User: The target is the REDY-like protein HapK from Alphaproteobacteria.

Target sequence: MFNLKPDCSVKEYEAWAKSKDIPTVNGLGSVDQFEVYRSAGLIGSDQAPPYKYIEIIDVNDMEGFGGEVSTEAMQAIAAEFQAMTSDLFFILTEKLG

Starting minibinder: SNSAIMTYTISKATLRIVEKIVEGAIKNGVDVTMKVTRDGEKYIVEFESKDKYFLRFLDLLLQ

Predicted structure:
Amino acid sequence: MFNLKPDCSVKEYEAWAKSKDIPTVNGLGSVDQFEVYRSAGLIGSDQAPPYKYIEIIDVNDMEGFGGEVSTEAMQAIAAEFQAMTSDLFFILTEKLG
Amino acid sequence: SNSAIMTYTISKATLRIVEKIVEGAIKNGVDVTMKVTRDGEKYIVEFESKDKYFLRFLDLLLQ
């Protein structure tokens, strides 16, 4: 879950995410699915959502993921992501059912 | 001049995931050392590496 930095364009982030982040992470052998969602608002409130974007990374092999993210190409993507985002939280989840 | 040290206080669940990520990175040739000390229900983890990009990735994950 995250927001964009105040000086980061929504248009630039989403173009980068669609052309680079999403295809690259989905191409990893350790990742079954990577999805990025833009918040459309709160149900039942006019207030802005606390986070503009939600990502879901379905990792099937965490050790394999560690190896794959260690490459220069993936480190560059991680650095670009960090440069555009604020309020970033990584939440470890287990799927129910 | 070559190595940096990063320290975090994390849960047991986070430690289990980070251990796997670091093991995969080591197998991929990253020169990183991980030191773990238990502090009650939390763990103090220290990373030392010359690989500034991998340390930046760990900081992104653990911030």

Every structure and binding verdict here comes from computation rather than experiment.

The first round is A13V, in the binder's first helix, where A13 only grazes target L92. Is this variant predicted to bind more strongly?

Expert: No, it is predicted to bind far more weakly. The variant cannot be placed on the target with confidence, so its contacts are unknown. Valine's branched side chain may be too bulky for this spot. The starting design remains the reference, the best design so far, on which each new mutation is made.

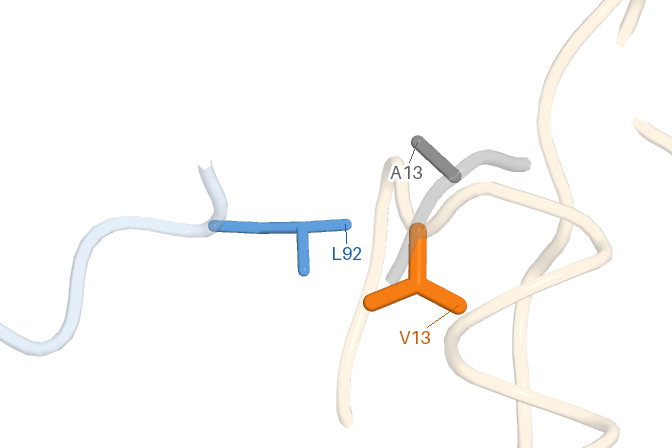
A13V overlaid on the reference pose near target L92, with the old side chain in gray, the new one in orange and the target in blue. Here and below, any dashes link polar atoms that lie close in one sampled model; only those that persist from model to model count as bonds in the text.

User: Binder I17, a turn further along, rests against target M62 and L92. How does I17V fare: better, worse or equivalent?

Expert: Worse, by prediction, so I17 stays. No reliable binding arrangement emerges. Valine is one carbon smaller than isoleucine, and this particular interface may have little hydrophobic contact to spare.

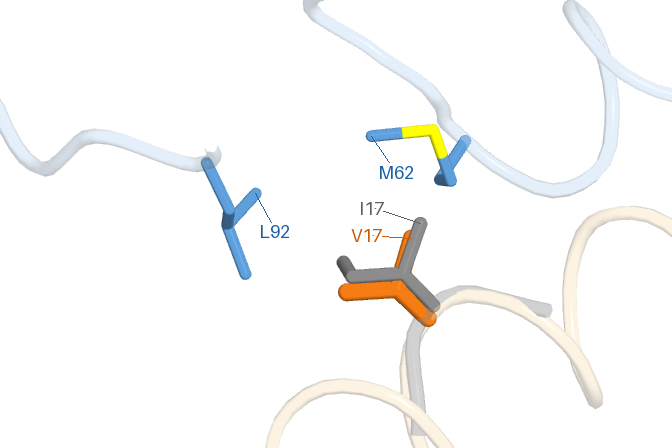
I17V beside target M62 and L92.

User: In the binder's second helix, F57 lies against target V69. Is F57N harmful or helpful?

Expert: Very harmful to predicted binding, and it is dropped. The position of the binder becomes uncertain. A small polar amide is probably a poor substitute for a phenyl ring against a valine, which offers no side-chain hydrogen bonds.

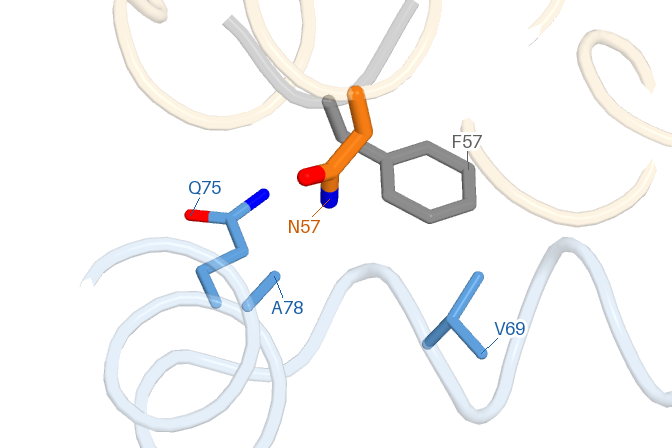
F57N with target V69, Q75 and A78.

User: Binder I21, in the first helix, contacts target M62 and G66. Is I21S expected to strengthen binding?

Expert: No, binding is expected to be much weaker, and the reference stands. There is no dependable model of this complex. Glycine has no side chain, so the target helix is flat at G66, and isoleucine plausibly covers that patch in a way that small, polar serine cannot.

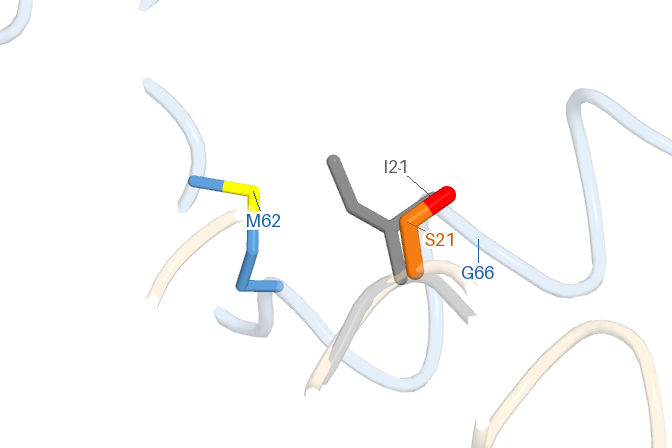
I21S superimposed on the reference pose, with target M62 and G66.

User: Binder L61, late in the second helix, leans on target F90. Does L61Q make a better, worse or equivalent binder?

Expert: A far worse one in the predictions, so L61 is kept. Where the glutamine would sit is unclear. The likely cost is putting a polar group where leucine gives the target's aromatic ring a nonpolar partner.

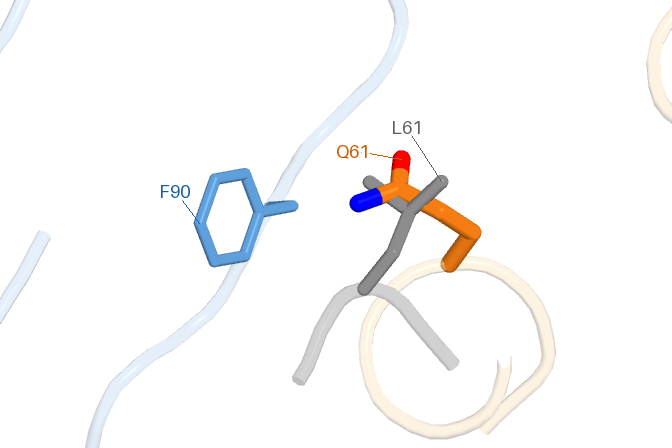
L61Q next to target F90.

User: Its neighbour on the binder, L60, touches target Q82, L88 and F90. Does L60M help or harm?

Expert: It helps predicted binding, and M60 becomes part of the reference. Methionine meets the same target residues, so no new partner explains the gain. Its longer, unbranched chain may settle more comfortably between Q82, on a target helix, and the loop residues L88 and F90.

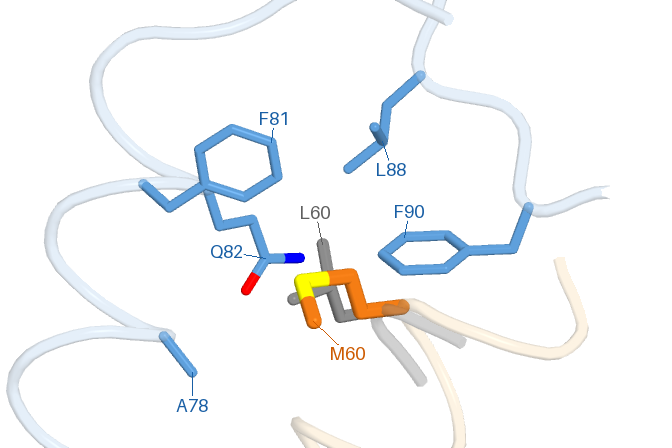
L60M among target A78, F81, Q82, L88 and F90.

User: The next round pairs K20R with M60L. Binder K20, in the first helix, lies against target M62, while M60 contacts target Q82, L88 and F90. Is the pair predicted to bind more strongly?

Expert: No, it is predicted to bind far more weakly, and neither mutation is kept. The new contacts cannot be read reliably. M60L undoes the previous gain, which presumably accounts for part of the loss. The variant also amounts to the starting design plus K20R, so the uncertain placement hints that arginine's broader tip is unwelcome too.

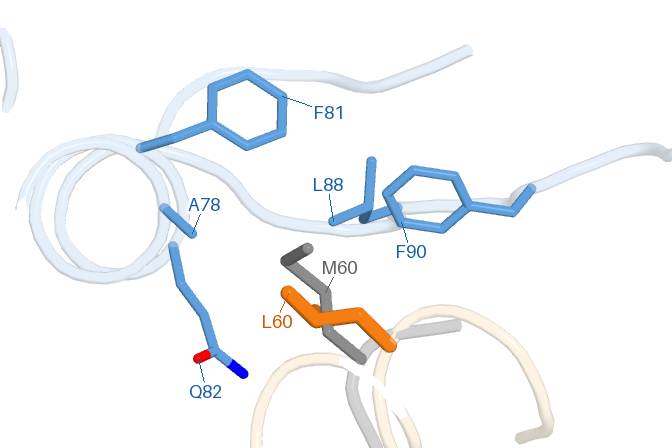
M60L, one mutation of the pair, with target A78, F81, Q82, L88 and F90.

User: Back to binder F57 and its contact with target V69. Is F57W better, worse or equivalent?

Expert: Much worse, as computed, so phenylalanine stays. The model settles on no convincing complex. Tryptophan is aromatic too, but its larger double ring may not fit the space. Together with F57N, this suggests that shape matters as well as nonpolar character.

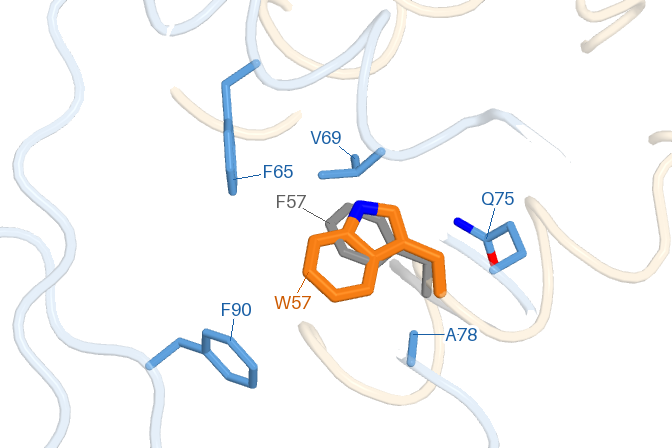
F57W surrounded by target F65, V69, Q75, A78 and F90.

User: Binder I17 still touches target M62 and L92. With M60 in the reference, is I17V harmful or helpful?

Expert: Apparently neither: predicted binding is about the same, and the reference keeps I17. Valine reaches both M62 and L92, and binder K20 picks up a contact with target E63. The same mutation is a loss in the starting design, so M60 may steady the interface enough to tolerate a smaller residue here.

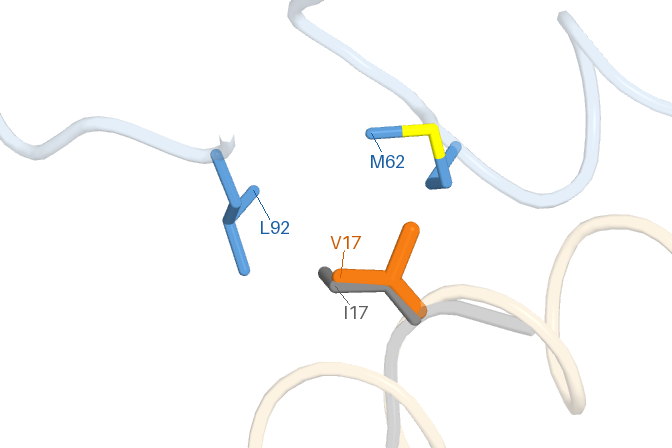
I17V shown with target M62 and L92.

User: Binder I21 covers target M62 and G66. Is the I21K variant predicted to bind more tightly?

Expert: No, its predicted binding is far weaker, and it is set aside. No trustworthy placement is found. Lysine has the length that serine lacks, but it would probably bring a charge into a nonpolar contact. Both results point to a need for a hydrophobic side chain.

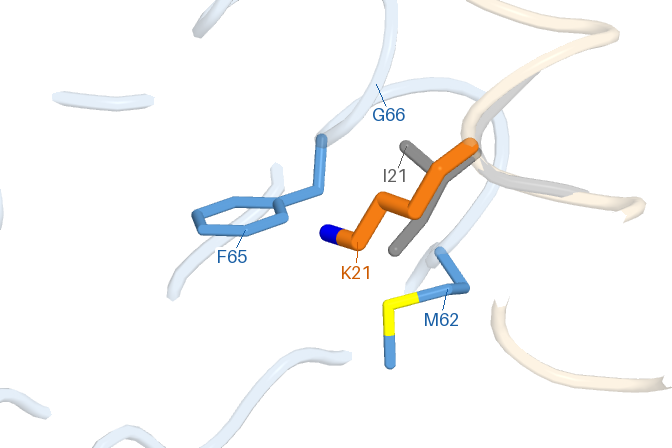
I21K laid over the reference pose, near target M62, F65 and G66.

User: What about F57L, again replacing the binder ring that meets target V69: better, worse or equivalent?

Expert: Far worse by prediction, leaving the reference unchanged. The geometry is too uncertain to give contacts. Leucine is hydrophobic but lacks the reach and flat face of a phenyl ring. With asparagine and tryptophan also losing, the site seems to suit phenylalanine's particular size and shape.

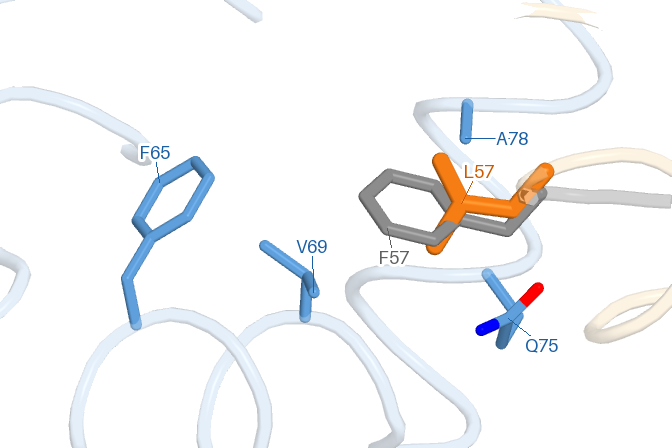
F57L with target F65, V69, Q75 and A78.

User: Binder G24, in the first helix, makes only glancing contact with target E63, G66 and G67. Is G24S harmful or helpful?

Expert: Severely harmful in the model, so G24 stays. The variant has no well-defined position on the target. The binder's glycine faces target glycines, which probably lets the helices approach so closely that even serine is in the way. A residue with little contact can still matter for the room it leaves.

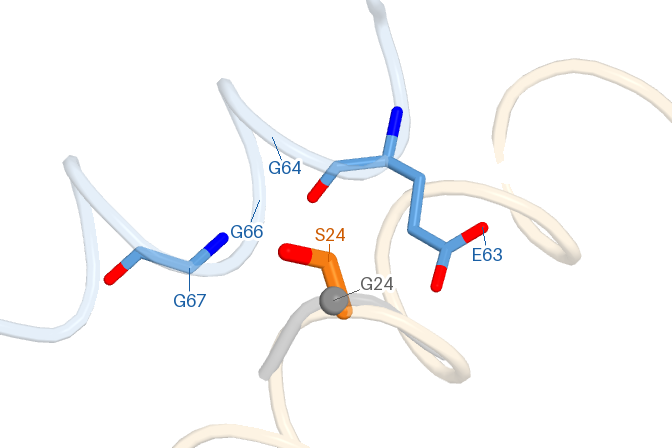
G24S overlaid on the reference pose, opposite target E63, G64, G66 and G67.

User: Next door, binder E23 rests against target E63, bringing two negative charges together. Is E23K predicted to bind more strongly?

Expert: Yes, stronger binding is predicted, and K23 joins the reference. The lysine keeps the contact with E63 and forms a salt bridge to it, while binder K20 also comes to lie against that glutamate. Turning repulsion into attraction is the likely reason for the gain.

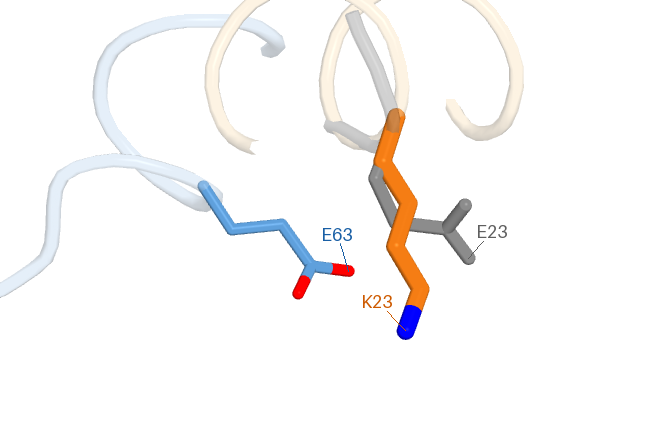
E23K facing target E63.

User: Binder Y53, at the beginning of the second helix, contacts target Q75. Is Y53P a better, worse or equivalent binder?

Expert: A better one, according to the predictions, and P53 is carried forward. Proline also touches Q75, so the contacts alone do not explain the result. Proline disrupts the middle of a helix but often suits its first turn, where it may help hold the backbone in shape.

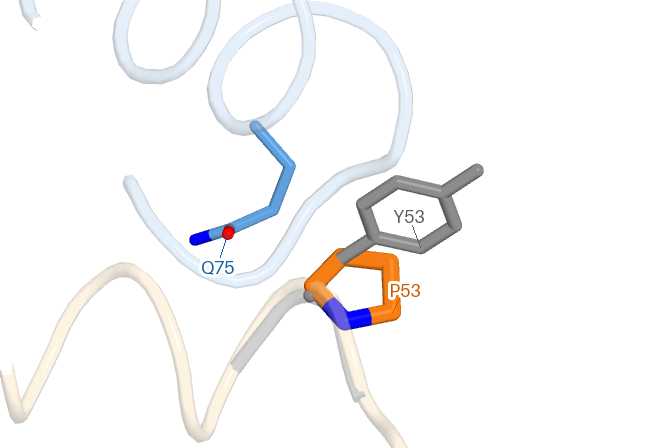
Y53P beside target Q75.

User: Binder V30, in the loop after the first helix, just brushes target S70. Does V30H help or harm?

Expert: It harms predicted binding greatly, so V30 is retained. Histidine does press against S70 and hydrogen bonds to both its side chain and its backbone, which leaves the loss unexplained by contacts. It may disturb the binder's own packing, or cost more in shedding water than those bonds repay.

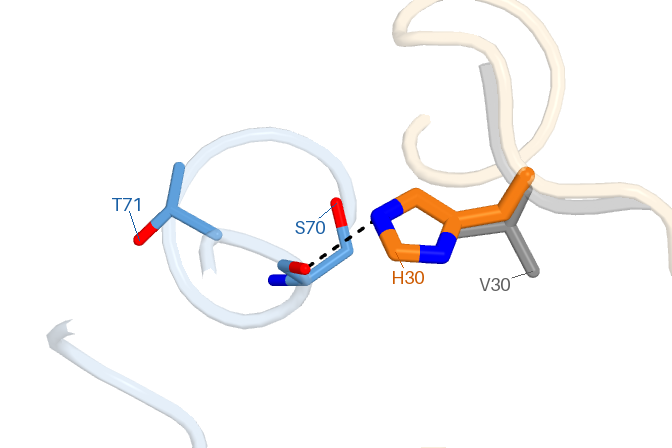
V30H near target S70 and T71.

User: Binder K27, late in the first helix, forms a salt bridge with target E63. Is K27H expected to bind more strongly?

Expert: No, its expected binding is comparable, and the reference keeps K27. Histidine makes a hydrogen bond to E63 in place of the salt bridge. That may be enough because binder K23 already supplies a positive charge nearby.

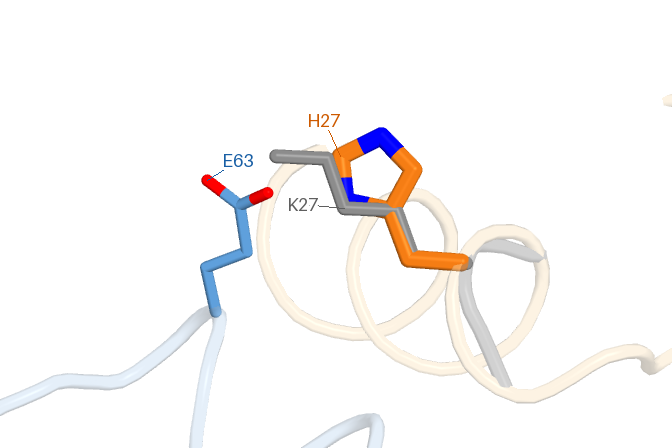
K27H alongside target E63.

User: In the reference, binder R56 on the second helix lies against target Q82. Is R56Q better, worse or equivalent?

Expert: Equivalent, as modelled, so R56 stays. The shorter glutamine hardly reaches Q82. This suggests that neither that contact nor arginine's charge contributes much in this design.

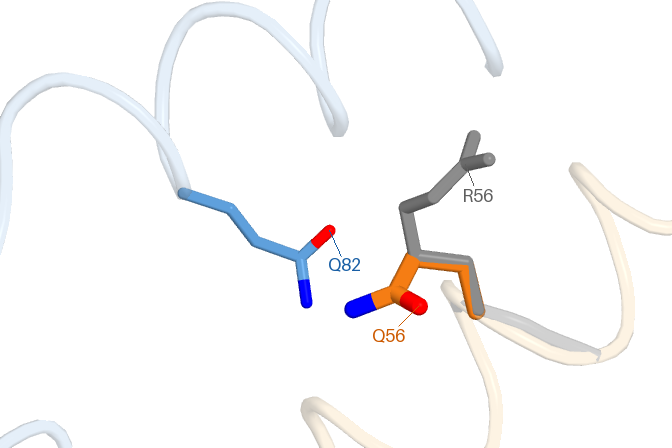
R56Q next to target Q82.

User: This round combines T14V and I17A in the binder's first helix. T14 has no consistent target contact, and I17 touches target M62 and L92. Is the combination harmful or helpful?

Expert: Helpful to predicted binding, and both mutations enter the reference. V14 lightly touches target L92, while A17 keeps L92 and loses target M62. Alanine favors helices and valine adds nonpolar surface, so the pair may seat this end of the helix better. Neither mutation appears alone, so the credit cannot be divided.

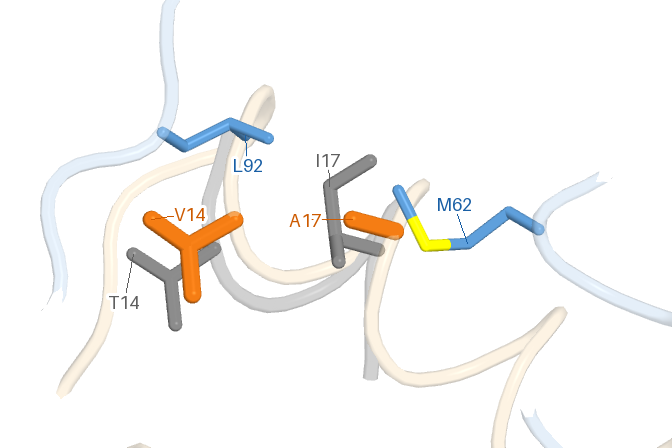
T14V and I17A with target M62 and L92.

User: Which design comes out best overall?

Expert: The one carrying T14V, I17A, E23K, Y53P and L60M. It is predicted to bind far better than the starting design, and its interface is modelled with confidence.

Final sequence: SNSAIMTYTISKAVLRAVEKIVKGAIKNGVDVTMKVTRDGEKYIVEFESKDKPFLRFLDMLLQ

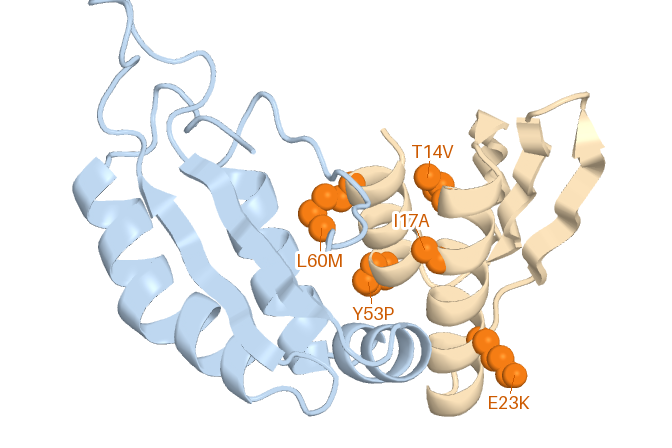
The whole final complex, with the target in pale blue, the binder in pale orange and the side chains that differ from the start as orange spheres.

User: What does this target want from a binder?

Expert: The predictions favor a closely fitted nonpolar face spread over two helices. On the first, that means hydrophobic I21 against target M62 and G66, and glycine at 24 opposite target G66 and G67. On the second, it means phenylalanine at 57 against target V69 and Q75, methionine at 60 among target Q82, L88 and F90, and leucine at 61 on target F90.

Around that face, they favor positive or hydrogen-bonding partners for target E63: lysine at binder position 23, and lysine or histidine at 27, with K20 left in place. Proline suits binder position 53. Near target L92, they favor keeping binder A13 and pairing V14 with A17, although the effect of shrinking position 17 depends on the rest of the design. Binder position 56 accepts arginine or glutamine.

The predictions argue against a negative charge facing target E63, polar residues at binder positions 21, 57 and 61, a larger or smaller hydrophobic residue at 57, and added bulk at 13 or 24. They also disfavor histidine at 30, despite the hydrogen bonds it gains.